# Designing a minibinder against muscle fatty acid-binding protein

The target was muscle fatty acid-binding protein: MALSGVFGKKYKLEKSDKFDEYMKALGVGLVTRKMGNAVSPVVELTKNDDEYTLSSSSTFKNVVLKFKPGVEFDQETPDGRKVKATITVDGNTLHEVQKDPSSGKETVIDRTFTDDEVKMVMSVDNITATRIYKIQA

The starting minibinder was: SDKLEELAIKVLKEILEELEDPSEESLEKILKEFKKLVKKQFKGDPEIREEIEEKLEEIIYDYREENQ

This is the structural model for those sequences.
Amino acid sequence: MALSGVFGKKYKLEKSDKFDEYMKALGVGLVTRKMGNAVSPVVELTKNDDEYTLSSSSTFKNVVLKFKPGVEFDQETPDGRKVKATITVDGNTLHEVQKDPSSGKETVIDRTFTDDEVKMVMSVDNITATRIYKIQA
Amino acid sequence: SDKLEELAIKVLKEILEELEDPSEESLEKILKEFKKLVKKQFKGDPEIREEIEEKLEEIIYDYREENQ
């Protein structure tokens, strides 16, 4: 239903498809890819006034993004590249576009939230990866 | 630090198990990448960083000895 129904819920990564290929296309080194594949992050979305907070927590990395829909912000990717990111909201889907100023490369990340899961679809070049997170009890 | 150290050790061992007759250059590259990650994660705690880096170096040295 509406995105407001999922605020504060925690979802843990359960399934990943083509994530290694996606990271490799972005130039992520072997060690970082192996570390990333070895963890199952927990994600959470909250909102305070017009600002969203999207977090991802794991043994390897803790990432917190604070954003207003449509307003560009700075983000550091897992491989250490600094990109310009913009996130828009369409129903229960967060649509993120990342632009790397140094390479000109763009990535698209769609996160669709429901009561039970978050479906994350990541695209760069001709690679599409999917990660499925399930609600924690 | 214990959980991240355990993860790093596990991952390094998995990488080494997957390698087929790696060059010294590739082993040094792997170690350098690990040290870079550890440095970023523990930049405010050099004692823990050094401890983890020493353990990773030990694992690489043991691998070299076993595969000479």
């Amino acid at each position: 239903m509406a995105l407001s129904g999922v605020f504060g819920k925690k979802y843990k990564l359960e399934k990943s498809d083509k994530f290694d290929e996606y990271m490799k296309a972005l130039g992520v080194g072997l060690v970082t890819r192996k570390m990333g594949n070895a963890v199952s992050p927990v994600v959470e979305l909250t909102k305070n006034d017009d600002e969203y907070t999207l977090s991802s927590s794991s043994t390897f990395k803790n990432v917190v993004l604070k954003f207003k829909p449509g307003v560009e912000f700075d983000q550091e990717t897992p491989d250490g590249r600094k990109v310009k990111a913009t996130i828009t909201v369409d129903g229960n889907t967060l649509h993120e576009v990342q632009k790397d100023p140094s390479s000109g490369k763009e990535t698209v990340i769609d996160r669709t939230f429901t009561d039970d899961e978050v479906k994350m679809v990541m695209s760069v070049d001709n690679i599409t990866a999917t990660r499925i997170y399930k609600i924690q009890a | 630090s214990d959980k991240l150290e355990e993860l790093a050790i596990k991952v390094l061992k998995e990488i080494l198990e997957e390698l087929e007759d790696p060059s010294e250059e590739s082993l040094e590259k792997i170690l350098k990448e690990f040290k870079k990650l550890v440095k970023k994660q523990f930049k405010g705690d050099p004692e823990i960083r050094e401890e983890i880096e020493e353990k990773l170096e030990e694992i690489i040295y043991d691998y070299r000895e076993e595969n000479q």

All structures and binding effects described here were computed, and none was measured experimentally.

## The binder helices facing target V31, M35 and F60

The first design combined L7F and E33F. Binder L7, on helix 1, lay against target M35, V39, T59 and F60. Binder E33, on helix 2, touched target G29 and V31 and hydrogen-bonded to the backbone of V31 and T32. The pair likely disfavored complex formation, and strongly. No reliable binding pose emerged, perhaps because one ring fitted poorly or the other could not accept hydrogen bonds. The starting sequence remained the parent, the best design so far and the basis for the next.

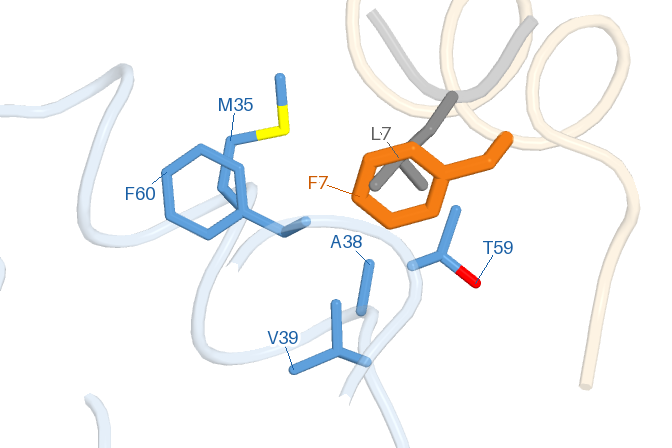
L7F beside target M35, A38, V39, T59 and F60, with the old side chain gray, the new one orange and target residues blue. Here and below, any dashes link polar atoms that lie close in one sampled model; some don't hold up in repeat predictions, and the text doesn't count them.

Next, E33M replaced the same backbone-binding glutamate, while Q41R changed a helix 2 residue that grazed target F60 and K61. The predicted outcome was a less stable complex, and the parent was kept. Binder M33 rested on target G29, L30 and V31 without hydrogen bonds, and binder R41 only brushed target T59 and F60. Packing also lapsed between binder L4 and target T59, and binder I15 and target V31. Methionine's nonpolar contact probably could not repay the lost bonds.

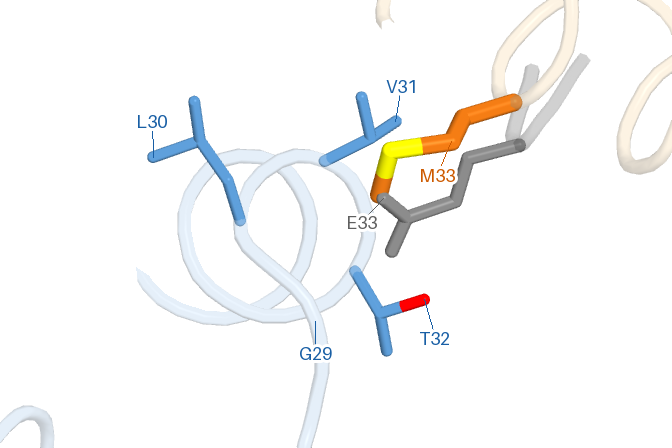
E33M beside target G29, L30, V31 and T32.

L7Y and V11Y put tyrosines on successive turns of helix 1, where L7 met the patch around target F60 and V11 touched target K34 and M35. When they were modeled, the complex was greatly destabilized, and neither was kept. The binder could not be placed with confidence. Large rings with polar tips may have been hard to accommodate where compact aliphatic side chains had sat.

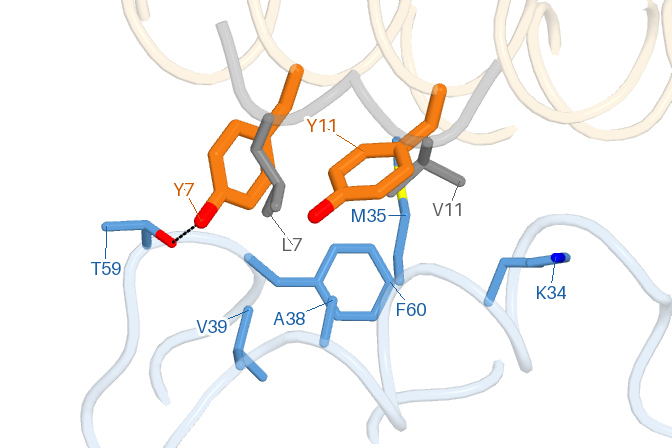
L7Y and V11Y beside target K34, M35, A38, V39, T59 and F60.

## Around the target helix bearing K34

E18Q changed a helix 1 glutamate that formed a salt bridge with target K34, and L37F changed a helix 2 leucine lying on target M35 and F60. Checked in silico, the design looked like a major downgrade and was dropped. Binder Q18 hydrogen-bonded to target K34, and binder F37 added target V31 to the leucine's contacts. However, binder E33 lost target G29 and its bond to the T32 backbone, and binder L7 lost target V39. The neutralized charge, a ring that displaced neighboring contacts, or both could have been responsible.

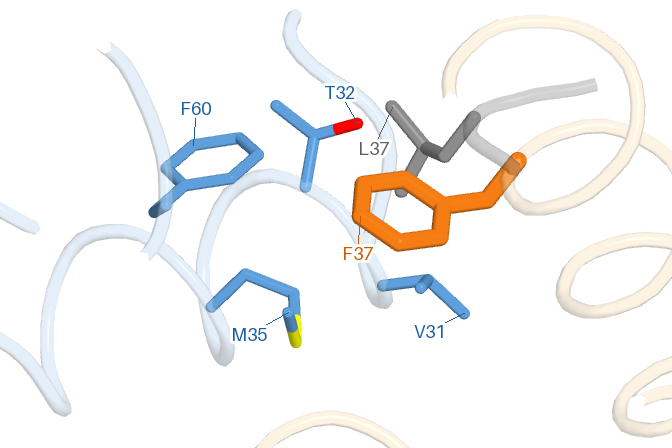
L37F beside target V31, T32, M35 and F60.

K3E reversed a charge early in helix 1 that scarcely reached target T59, while E18L made the partner of target K34 nonpolar. Together they were predicted to disfavor complex formation strongly, so the parent stood. Binder E3 stayed marginal, L18 hardly met target K34, and binder E33 lost its bond to the target T32 backbone. The missing salt bridge seemed the likelier cause, since leucine cannot pair with lysine's charge.

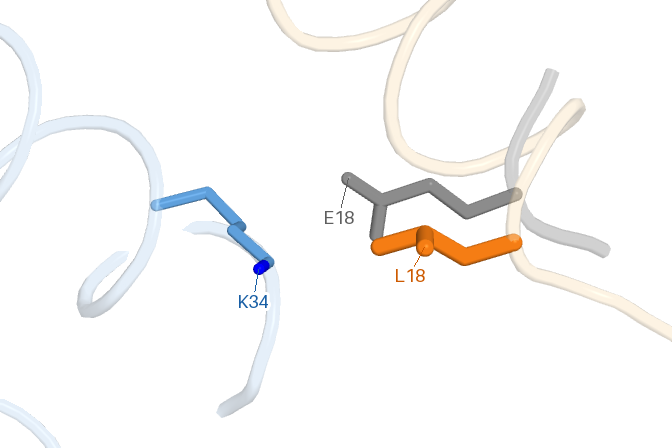
E18L beside target K34.

K3P revisited the lysine near target T59, and F34A removed a helix 2 ring that leaned on target V31. The computed outcome was a more stable complex, and this design became the parent. Binder P3 and A34 only skimmed those same target residues. Elsewhere, binder I15 gained target L30 and binder Q41 settled against target F60 and K61, although binder L4 loosened from target T59. Removing the ring may have let the helices seat more closely, and proline is often tolerated in a helix's first turn, but neither replacement was tested alone.

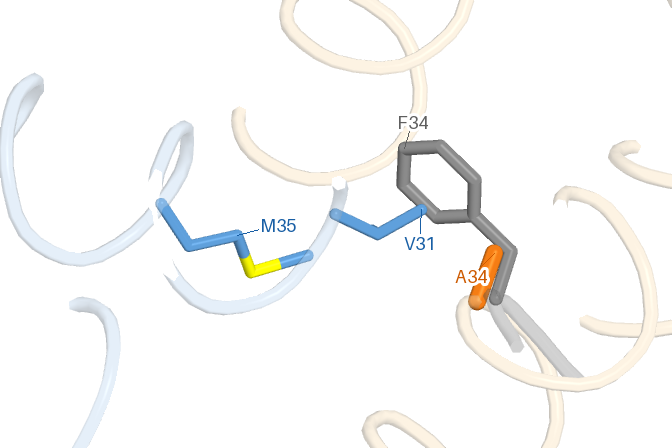
F34A beside target V31 and M35.

## The target backbone near T32 and the neighboring patch

In the new parent, binder E33 touched target G29 and V31 and hydrogen-bonded to the backbone of L30, V31 and T32, as well as the T32 side chain. Binder L37 spanned target V31, T32, M35 and F60. When E33V and L37A were modeled together, the complex was severely destabilized, and both were discarded. No dependable pose remained. The shorter side chains plausibly gave up a polar anchor and nonpolar packing at once.

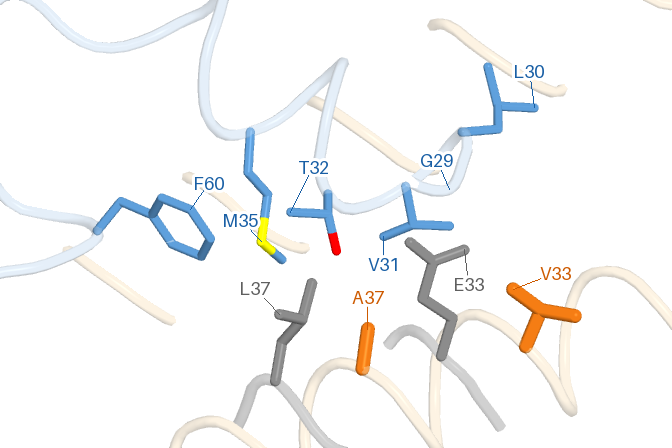
E33V and L37A beside target G29, L30, V31, T32, M35 and F60.

E33I again replaced the glutamate at the target backbone, now with Q41K at the residue resting on target F60 and K61. In silico this looked like a steep downgrade, and the parent was retained. The binding geometry was unresolved. Backbone NH groups at the start of a helix lack partners within it, so this stretch of the target probably suited a carboxylate much better than isoleucine.

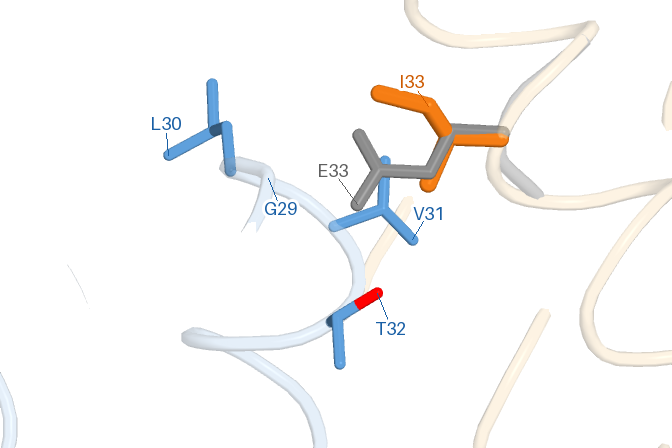
E33I, superimposed on the parent's pose, beside target G29, L30, V31 and T32.

L7A and L37P changed the binder leucines that shared target M35 and F60. They likely disfavored complex formation by a wide margin and were not carried forward. The prediction gave no trustworthy arrangement. Alanine has little reach, and proline in mid-helix interrupts backbone hydrogen bonding, so both the packing and the binder's fold may have suffered.

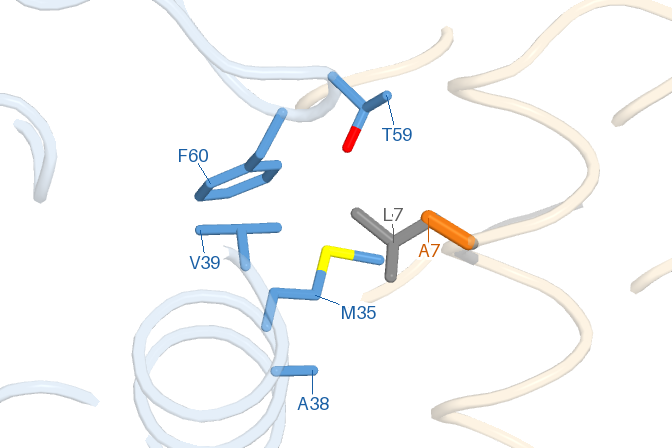
L7A beside target M35, A38, V39, T59 and F60.

E33Y and L37M altered the helix 2 residues that both contacted target V31 and T32. The modeled outcome was a far less stable complex, leaving the parent in place. Without a credible pose, no new contacts could be assigned. Tyrosine can hydrogen-bond, but its bulky, neutral side chain was probably a poor substitute for glutamate, and methionine's share in the result was unknown.

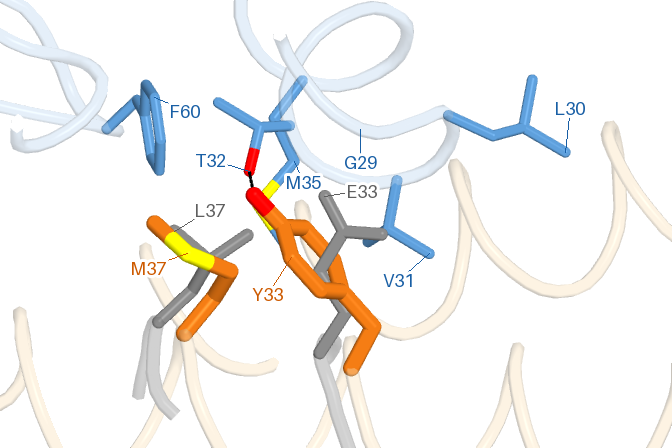
E33Y and L37M beside target G29, L30, V31, T32, M35 and F60.

## The surface between target K34 and the F60 loop

L7Q placed an amide where leucine had met target M35, V39, T59 and F60, and E18Q neutralized the partner of target K34. When the pair was modeled, the complex was sharply destabilized, and the design was set aside. Binder Q7 kept only target M35, and a hydrogen bond from binder Q18 replaced the salt bridge. Target F60 gained binder L4 but lost binder Q41. Reduced nonpolar coverage and weaker charge attraction may both have contributed.

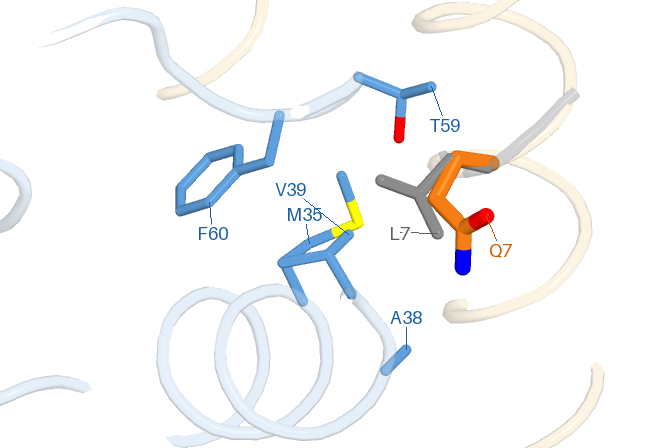
L7Q beside target M35, A38, V39, T59 and F60.

I15L changed a helix 1 residue touching target L30, V31 and K34, while L37M changed the leucine spanning target V31, T32, M35 and F60. The computational check suggested a large downgrade, so neither was adopted. Both new side chains lost target V31, and binder M37 also lost target T32. Because both remained hydrophobic, side-chain shape appeared to matter here too.

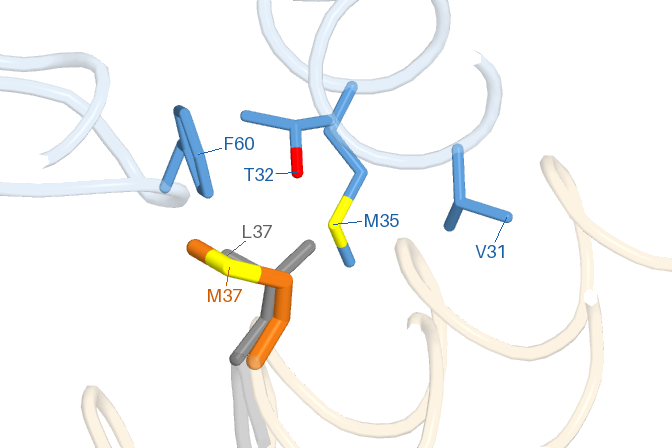
L37M beside target V31, T32, M35 and F60.

L7K and L37I returned to the binder leucines on target M35 and F60. Complex formation was predicted to be heavily disfavored, and the parent stayed. Binder K7 held only target M35, binder I37 held only target V31 and F60, and binder Q41 lost target K61. A charge on a largely nonpolar patch was probably costly, and isoleucine's branch near the backbone may have changed its reach.

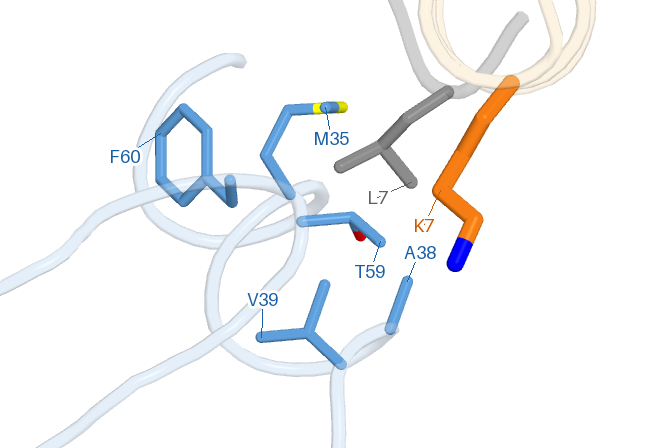
L7K beside target M35, A38, V39, T59 and F60.

V11M lengthened the binder residue on target K34 and M35, and L37W enlarged the one reaching from target V31 to F60. The predicted outcome was a much weaker complex, and both were rejected. Binder M11 gained target A38, but binder W37 lost target V31 and T32, and binder Q41 lost target F60. The indole may have fitted poorly enough to outweigh any benefit from methionine.

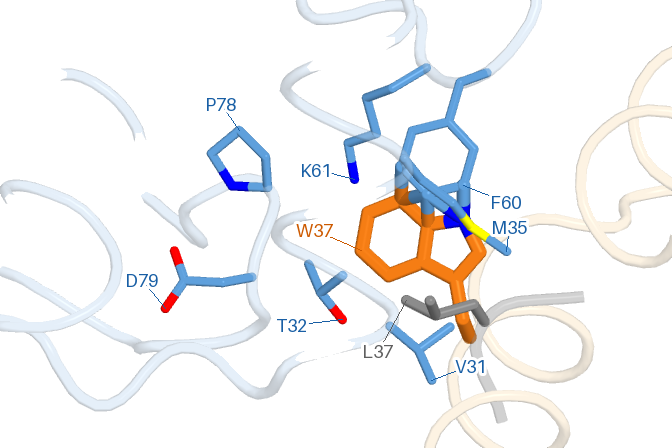
L37W beside target V31, T32, M35, F60, K61, P78 and D79.

## The flanks of the interface

E33R reversed the charge facing the backbone of target L30 to T32, and L37Y replaced the leucine between target V31 and F60. When they were modeled, the complex was greatly destabilized, and the parent was again kept. No convincing pose was found. Arginine donates hydrogen bonds where the target backbone presumably needed an acceptor, and tyrosine may have added crowding.

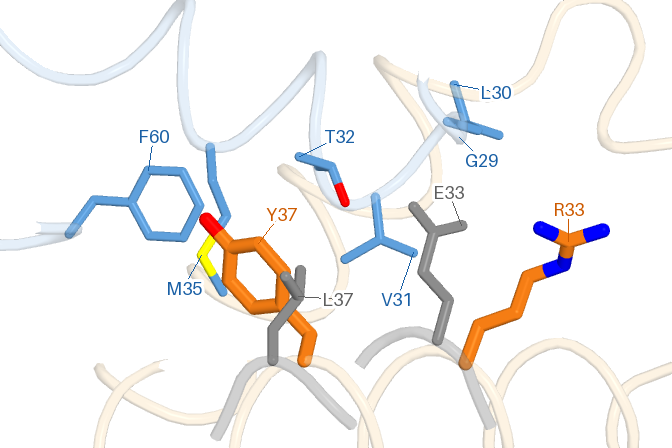
E33R and L37Y, superimposed on the parent's pose, beside target G29, L30, V31, T32, M35 and F60.

L4F enlarged a helix 1 residue that only grazed target T59 and F60, while K36S shortened a helix 2 residue with no persistent target contact. Checked in silico, the design looked like an upgrade, and both replacements were kept. Binder F4 lay against target M35 and F60, while binder S36 still had no steady partner. Binder K40 lost its salt bridge with target E76, and binder Q41 no longer packed against target F60 and K61. The ring plausibly helped by covering nonpolar surface that leucine had hardly reached, although a contribution from K36S could not be excluded.

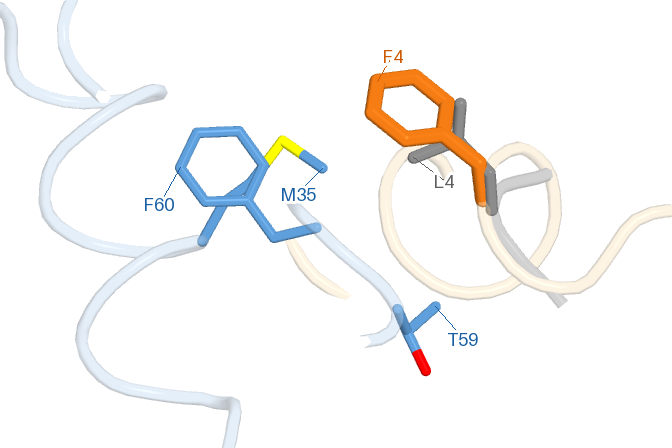
L4F beside target M35, T59 and F60.

## The whole interface

The best design carried K3P, L4F, F34A and K36S. Its interface was modeled with confidence, and it was predicted to bind far better than the starting minibinder.

Its sequence was: SDPFEELAIKVLKEILEELEDPSEESLEKILKEAKSLVKKQFKGDPEIREEIEEKLEEIIYDYREENQ

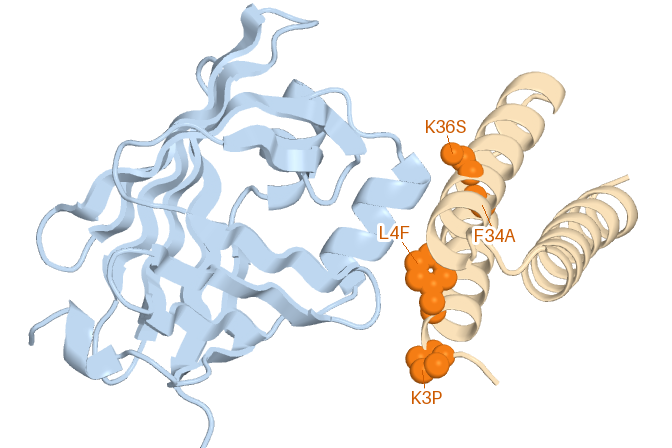
The final complex, with the target pale blue, the binder pale orange and side chains that differ from the start as orange spheres.

The predictions favored a hydrophobic stripe along binder helix 1: an aromatic F4 on target M35 and F60, leucine at position 7 on target M35, V39, T59 and F60, a compact V11 on target K34 and M35, and a branched I15 on target L30, V31 and K34. On helix 2 they favored a small residue at position 34 and leucine at 37, which in the final complex rested on target V31 and T32.

They also favored glutamate at binder position 18, to pair with target K34, and at 33, to accept hydrogen bonds from the backbone of target L30 to T32. The contacts of binder K40 and Q41 appeared dispensable.

Replacements always came in pairs, so each single-position preference was an inference. Still, every design that changed binder L7, V11, I15, E18, E33 or L37 was predicted to bind worse. The predictions argued against removing either carboxylate and against rings, polar groups or truncation at the two leucines, and they favored adjusting the positions around that core.